# Side-chain substitutions in a minibinder against a VapC toxin

We begin with a 78-residue minibinder that lays its strands and loops across a largely helical face of its target, a type II toxin-antitoxin system VapC family toxin from a Lentisphaerota bacterium. The structures and binding effects here are all computed estimates that await experimental confirmation.

Here is the target: MKAAVGVDTCVVLRLLMGMPEDQATRATRFFSDCMRQGVAILVNDLIVAEVYHALLYYYDVPKAQALATLQAFLATPGVLCRGLAPAELAAYDGKGAGSVDRLIRADLLKQTDRLVSFDKDFCRLPGVRTL

And here is the starting binder: NKKKLRATLDILKTKKHEFRFITVREVDEDGDDIDGPPYYFIRLKIKDKNRFRRAFGDYIVEVDVDEEKGTATAKPIE

Here is the predicted structure of the unmutated complex.
Amino acid sequence: MKAAVGVDTCVVLRLLMGMPEDQATRATRFFSDCMRQGVAILVNDLIVAEVYHALLYYYDVPKAQALATLQAFLATPGVLCRGLAPAELAAYDGKGAGSVDRLIRADLLKQTDRLVSFDKDFCRLPGVRTL
Amino acid sequence: NKKKLRATLDILKTKKHEFRFITVREVDEDGDDIDGPPYYFIRLKIKDKNRFRRAFGDYIVEVDVDEEKGTATAKPIE
Repeated sequence: MKAAVGVDTCVVLRLLMGMPEDQATRATRFFSDCMRQGVAILVNDLIVAEVYHALLYYYDVPKAQALATLQAFLATPGVLCRGLAPAELAAYDGKGAGSVDRLIRADLLKQTDRLVSFDKDFCRLPGVRTL
Repeated sequence: NKKKLRATLDILKTKKHEFRFITVREVDEDGDDIDGPPYYFIRLKIKDKNRFRRAFGDYIVEVDVDEEKGTATAKPIE
């Protein structure tokens, strides 16, 4: 029954980064209008992973701040992610394997209890062993 | 609408960029935090623009940065 509008990675980045100014202004107005109208802003785990990656590697935002920003965005009333990201990121303290690896693990564990990896940080997560 | 807002500013410099990390949260009449997540805004310092606008739920807030004092303020405007 609730209305929702899907937004892509770039719309989210404009909201978070505020640049370029023209697109950030339009995204800001759009978000506010959706909230006033009771329209949810819908993202999925893929968009969350792309945003996290862009903050870290395109924008060089320090990891702690990128994580905090994304955690807060996903917790914002009116922002909806029906995937695994809200719970996985809320539980993540920023240490060890990164946010994308944690989403990968959570998704695969829906289908199997046996995960292997060459990445030692990933292998420290429950259910992942060294290959 | 009668929301009261508190803003904080954290300036971080890396080899390539200078970031302004701004937290805005709603407070009650006594200035105590209301339950819920803060809003975080990131701003690369590309120009000397210290006043800008961001979404805060169904509001738009105007953020003012004072780098010399290390402070920020936020006021609802729409």

The binder's third strand runs through the middle of the interface, where its Ile42 makes a backbone hydrogen bond with target Leu16. On one side, the binder covers the target's Asp60 to Gln65; on the other, it meets the helix from Thr28 to Arg36.

Every substitution is in the binder, and we compare each mutant with the parent sequence, meaning the best design so far.

## Phe19→Met

Phe19, on the second strand, lies against target Asp60, Val61 and Pro62. The Phe19→Met mutant shows essentially unchanged predicted binding. Methionine gives up Pro62 but keeps the other contacts, so a flexible hydrophobic chain apparently can stand in for the ring. We keep the parent sequence.

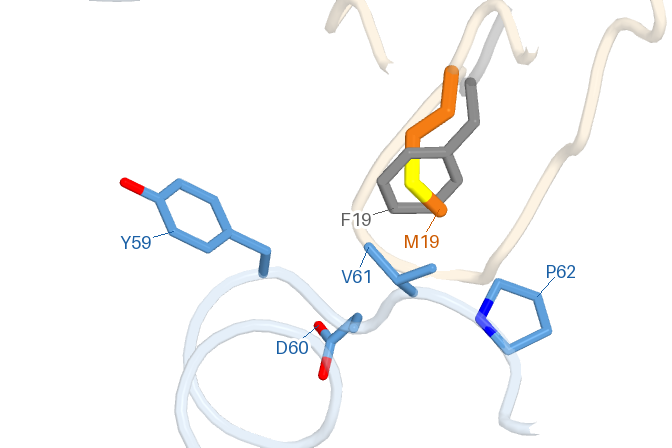
Phe19→Met beside target Asp60, Val61 and Pro62, with the old side chain gray, the new one orange and target residues blue. Here and below, any dashes link polar atoms that lie close in one sampled model; the description keeps to bonds found in a majority of the models.

## Thr14→Asn/His17→Tyr/Phe21→Ser

Loop residue Thr14 grazes target Asp60 and Pro62, nearby His17 rests on Asp60, and Phe21, on the second strand, covers Val61 and Gln65. The sequence containing these substitutions is predicted to bind more loosely, and we set it aside. It has no reliable pose to inspect. Serine removes much hydrophobic surface, but any of the three could be responsible.

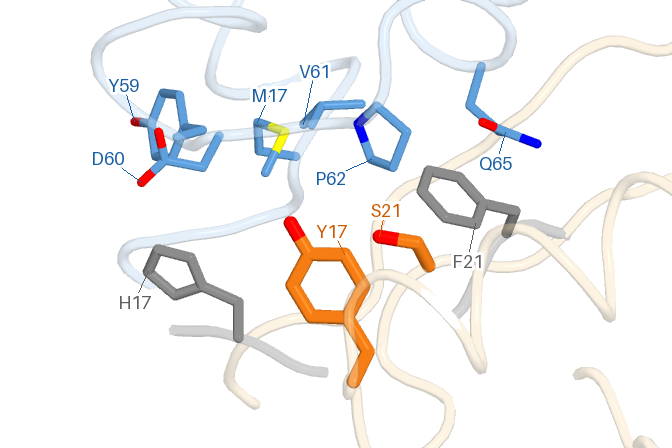
His17→Tyr and Phe21→Ser, overlaid on the parent pose near target Asp60, Val61 and Gln65.

## Phe21→Tyr/Phe41→Met/Gly57→Thr

Phe21 again starts against target Val61 and Gln65. Phe41, on the third strand, brushes target Leu16, and loop residue Gly57 skims Phe31, Ser32 and Met35. If we engineer in this trio, the target is expected to find the binder a looser partner. The placement becomes uncertain. Threonine may restrict a turn that suits glycine, though we cannot separate the effects. The parent sequence stays.

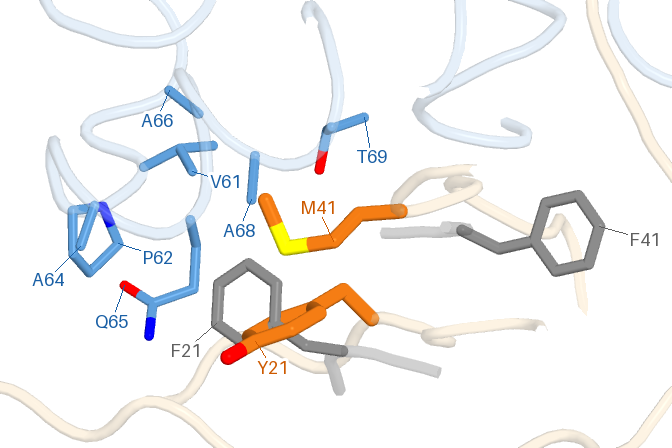
Phe21→Tyr and Phe41→Met, overlaid on the parent pose near target Val61, Gln65 and Thr69.

## Pro38→Ile

Pro38 sits in the loop before the third strand, only just reaching target Ala72. The computed outcome of Pro38→Ile is a gain in binding. Isoleucine hardly reaches Ala72 either, but neighboring Pro37 moves from target Ala75 to Pro77. Perhaps the loop settles better without consecutive prolines. This becomes our parent sequence.

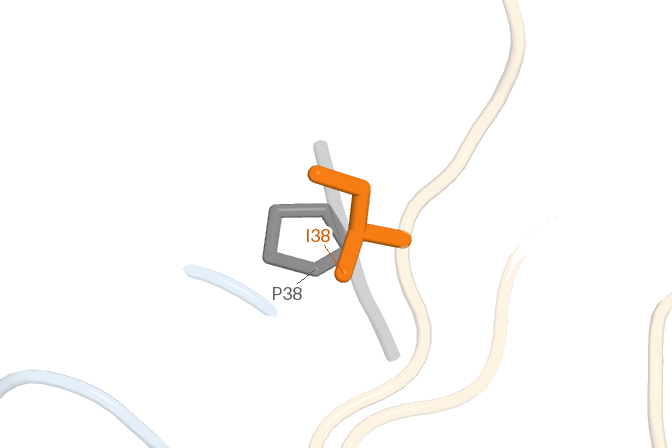
Pro38→Ile, with no target residue close enough to be drawn.

## Phe41→Gln

Phe41 has only glancing contact with target Leu16. The modeled complex suggests that Phe41→Gln loosens binding greatly, so we discard it. No dependable pose emerges. Such a light contact hardly explains the loss; the ring may instead support the strand that carries Ile42.

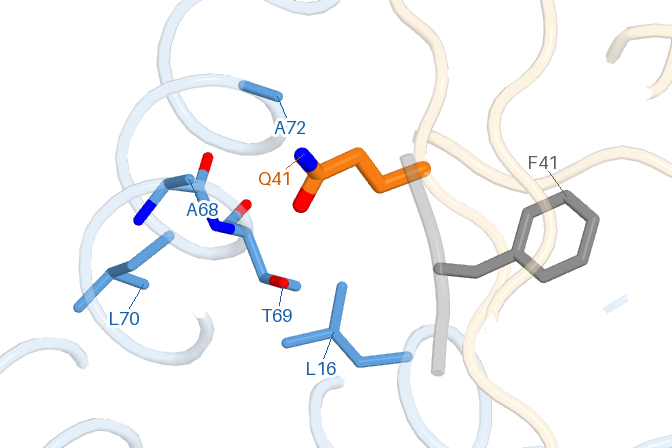
Phe41→Gln, overlaid on the parent pose near target Leu16, Thr69 and Ala72.

## Phe21→Lys/Tyr40→Asp/Tyr59→Met

Phe21 covers target Val61 and Gln65, Tyr40 on the third strand meets Thr69 and Ala72, and Tyr59 on the fifth grazes Ser32. Against the target, this combination makes for a much worse predicted binder, and we drop it. Its position is unresolved. Putting charges against uncharged surface is plausibly costly, although no substitution is isolated.

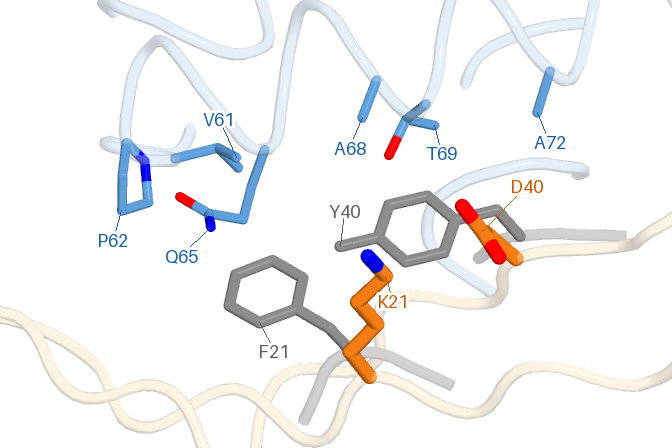
Phe21→Lys and Tyr40→Asp near target Val61, Gln65, Thr69 and Ala72.

## Tyr40→Phe

Now Tyr40 changes alone, losing just its hydroxyl, where it leans on target Thr69 and Ala72. The Tyr40→Phe mutant shows far poorer predicted binding and cannot be placed with confidence. The parent's contacts include no hydrogen bond from that hydroxyl to the target, so they leave this unexplained. Tyrosine stays.

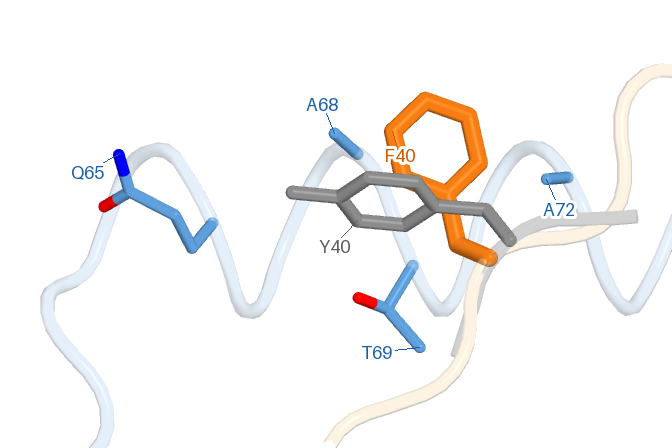
Tyr40→Phe beside target Ala68, Thr69 and Ala72.

## Tyr39→Arg

Next door, Tyr39 rests against target Thr76. The sequence containing Tyr39→Arg is predicted to bind more loosely. Arginine still reaches Thr76, but it brings a charge without gaining a salt bridge, and a flat ring probably suits this largely nonpolar patch better. We keep Tyr39.

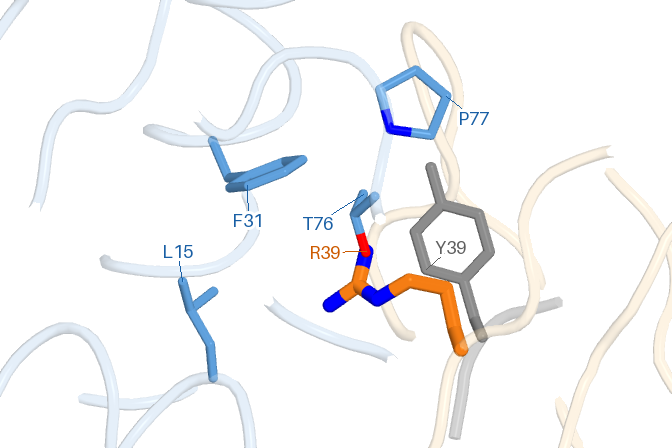
Tyr39→Arg among target Leu15, Phe31, Thr76 and Pro77.

## Asp58→Pro

Loop residue Asp58 lies against target Met35 and Arg36, and its backbone hydrogen-bonds to Ser32 and Arg36. With Asp58→Pro engineered in, the target is expected to find the binder a far tighter partner. Proline keeps all those contacts. Its ring likely holds the loop in a shape that already fits, and offers Met35 a nonpolar neighbor. We carry it forward.

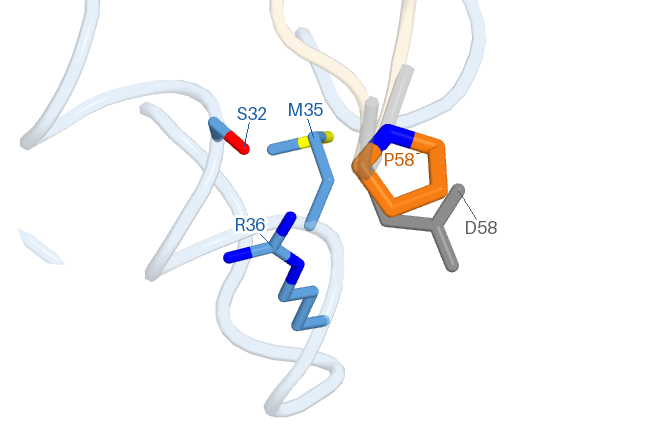
Asp58→Pro against target Ser32, Met35 and Arg36.

## Leu12→Ser/Arg54→Lys/Ala55→Leu

Leu12, on the first strand, touches target Pro62. On the fourth strand, Arg54 hydrogen-bonds to the backbone of target Leu16 and Met17, while Ala55 sits against Phe31. The computed outcome is a large loss of binding, with no trustworthy pose. Lysine may not reproduce arginine's hydrogen bonds, leucine may crowd Phe31, and serine sheds hydrophobic surface. We adopt none of them.

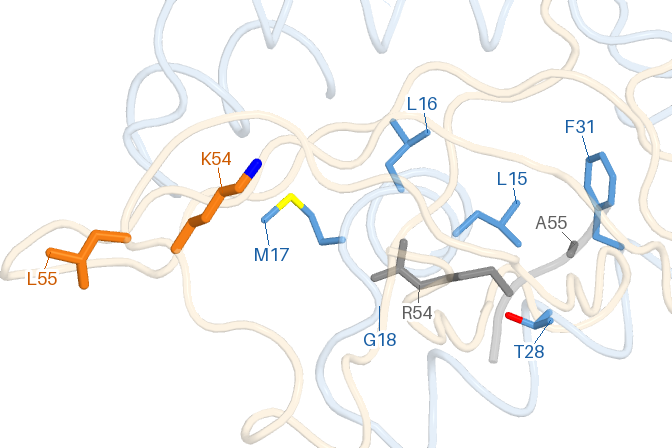
Arg54→Lys and Ala55→Leu, overlaid on the parent pose near target Leu16, Met17 and Phe31.

## Phe21→Glu/Arg54→Lys/Ala55→Tyr

This mutant alters Phe21 over target Val61 and Gln65, Arg54 at the backbone of Leu16 and Met17, and Ala55 against Phe31. The modeled complex suggests that the combination greatly loosens binding, so the parent sequence stands.

Tyr55 spreads across target Phe31, Ser32, Met35 and Thr76 and hydrogen-bonds to Pro77's backbone, but the whole binder shifts. Lys54 lacks arginine's hydrogen bonds, Glu21 scarcely reaches Gln65, and binder His17 and Phe19 come away from Asp60. New contacts, here and elsewhere, apparently fail to repay those losses.

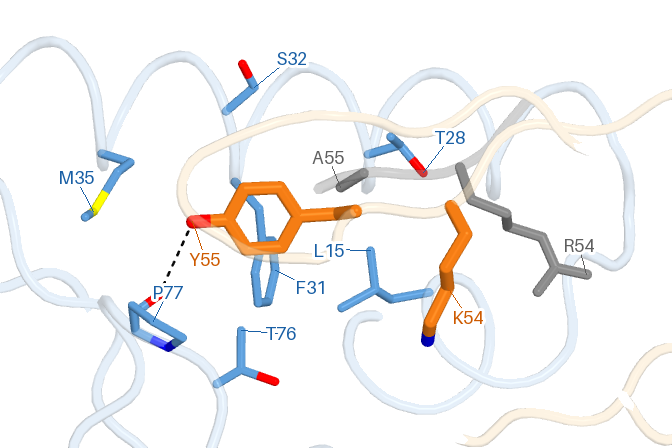
Arg54→Lys and Ala55→Tyr near target Leu15, Phe31, Met35 and Pro77.

## Ile60→Tyr

The binder's Ile60, on the fifth strand, nestles against target Thr28 and Arg29. Ile60→Tyr makes for a far worse predicted binder, and no clear binding position emerges. The long, rigid ring may not fit where a compact branched chain meets the helix. Isoleucine remains.

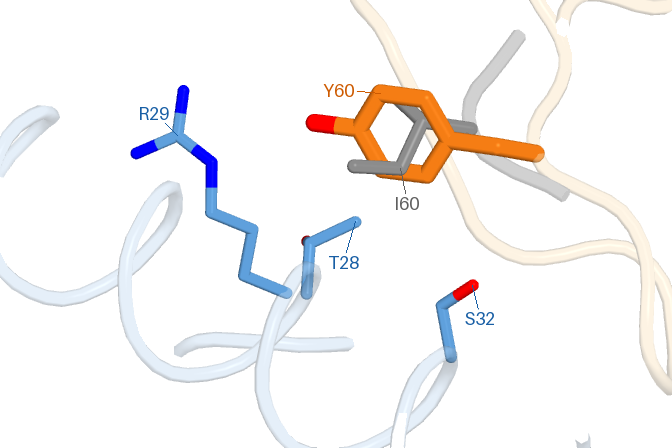
Ile60→Tyr beside target Thr28, Arg29 and Ser32.

## Leu12→Val/Tyr40→Ile/Leu44→Arg

Leu12 touches target Pro62, Tyr40 covers Ala68, Thr69 and Ala72, and loop residue Leu44 meets Met19. The triple mutant shows better predicted binding and becomes the parent sequence.

Val12 only brushes Pro62 and Gln65, Ile40 keeps tyrosine's partners, and Arg44 hydrogen-bonds to the backbone of target Tyr59. Binder Ile60 loses Arg29. The new hydrogen bond may help, as may a strand-favoring isoleucine, but the credit belongs to the set. Despite the phenylalanine result, position 40 evidently can do without a hydroxyl in this setting.

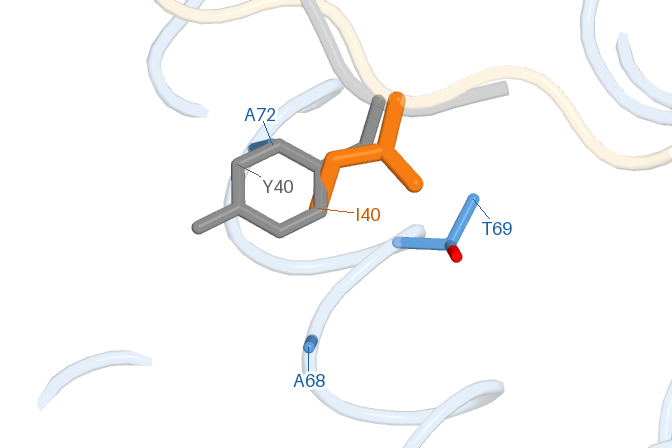
Tyr40→Ile against target Ala68, Thr69 and Ala72.

## Phe41→Gln in the updated parent

Here Phe41 lightly touches target Leu15 and Leu16. The sequence containing Phe41→Gln is again predicted to bind more loosely. Glutamine hydrogen-bonds to Leu15's backbone, but binder Tyr39 loses target Phe31, and Arg44 loses its bond to target Tyr59. That fits the idea that the ring positions its neighbors, and we retain it.

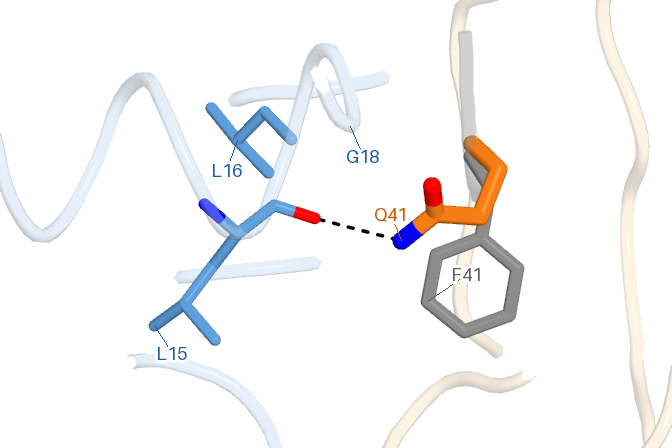
Phe41→Gln near target Leu15, Leu16 and Gly18.

## Ala55→Ile

Now Ala55, against target Phe31, changes alone. If we introduce Ala55→Ile, the target is expected to find the binder a much looser partner. Isoleucine adds contact with Ser32, and binder Lys16 gains a salt bridge to Asp60, yet Tyr39 loses Phe31. Together with the leucine and tyrosine mutants, this suggests there is little room here. Alanine stays.

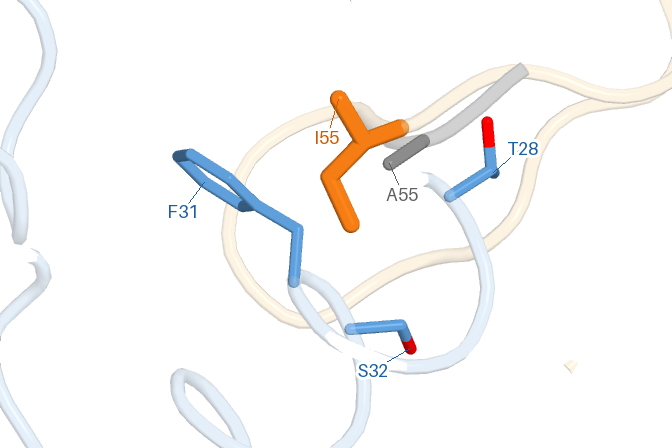
Ala55→Ile beside target Thr28, Phe31 and Ser32.

## His17→Val

In this parent sequence, His17 both rests on target Asp60 and hydrogen-bonds to it. The computed outcome of His17→Val is a large loss of binding. Valine makes no lasting target contact, and Arg44's hydrogen bond disappears too, although binder Arg43 gains bonds to target Gly18 and Glu21. Asp60 seems to need a well-placed polar partner, so we keep histidine.

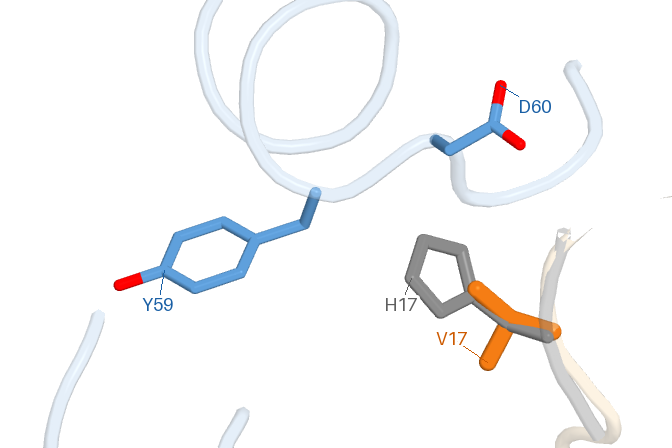
His17→Val near target Tyr59 and Asp60.

## Lys49→Glu

Loop residue Lys49 forms a salt bridge with target Glu21. The modeled complex suggests that Lys49→Glu makes no real difference to binding, even though it brings like charges together. Water probably screens this pair, so the bridge may be worth little. The parent sequence is retained.

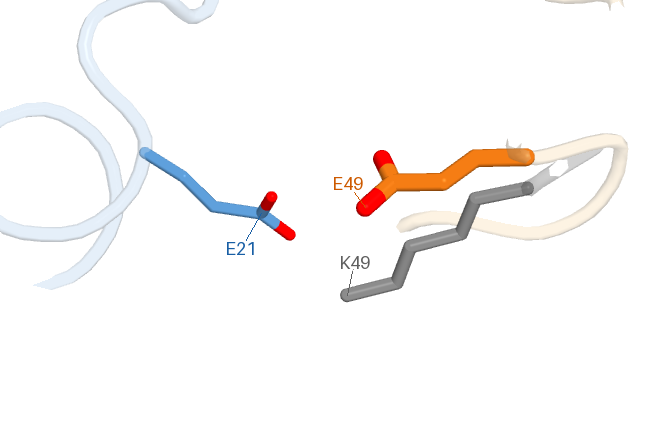
Lys49→Glu beside target Glu21.

## Lys16→Asp

Lys16, in the loop beside His17, now only skims target Asp60. Lys16→Asp makes for a binder of about the same predicted strength. Aspartate has no persistent target contact, and presumably avoids repulsion by staying out in solvent. We leave lysine in place.

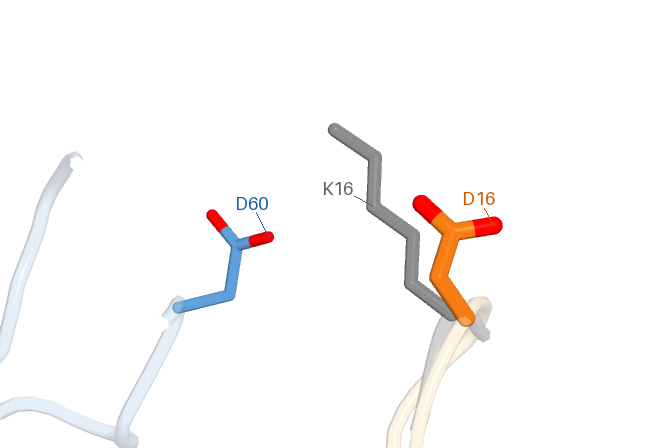
Lys16→Asp near target Asp60.

## The resulting design

Our best design carries Leu12→Val/Pro38→Ile/Tyr40→Ile/Leu44→Arg/Asp58→Pro. It is predicted to bind far better than the starting binder, with a confidently modeled interface.

Its sequence is: NKKKLRATLDIVKTKKHEFRFITVREVDEDGDDIDGPIYIFIRRKIKDKNRFRRAFGPYIVEVDVDEEKGTATAKPIE

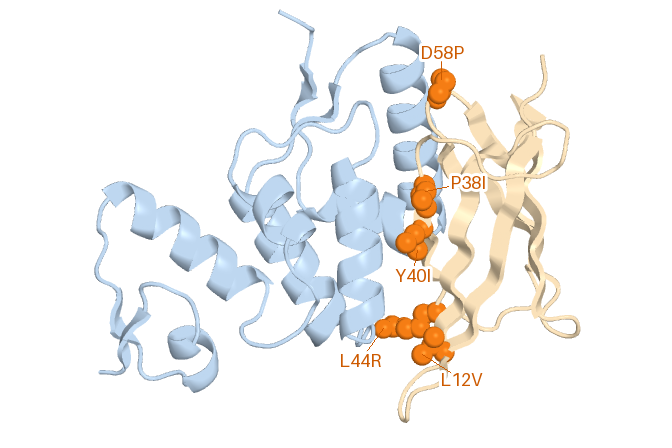
The whole final complex, with the target pale blue, the binder pale orange and side chains that differ from the start as orange spheres.

## What this target wants from a binder

In the center, the predictions favor a largely hydrophobic strand. Binder Ile42 pairs with target Leu16's backbone, Tyr39 covers Phe31 and Thr76, and Ile40 meets Ala68, Thr69 and Ala72. Phe41 is preferred to glutamine despite its light contact, and isoleucine to proline at position 38.

Along the target's Thr28 to Arg36 helix, they favor compact side chains: alanine at binder position 55, proline at 58 and isoleucine at 60. Around target Asp60 to Gln65, they favor hydrogen bonding from binder His17, with hydrophobic cover from Phe21 and from phenylalanine or methionine at 19. The binder's Arg44, Arg54 and Phe21 look worth keeping, though each changed only in combination.

The predictions argue against bulk at binder positions 55 and 60, arginine at 39, valine at 17, and assuming that phenylalanine can replace tyrosine at 40. Reversing the charge at 16 or 49 matters little. Overall, they favor a binder whose loops and strands stay seated over one that adds a local contact and disturbs its neighbors.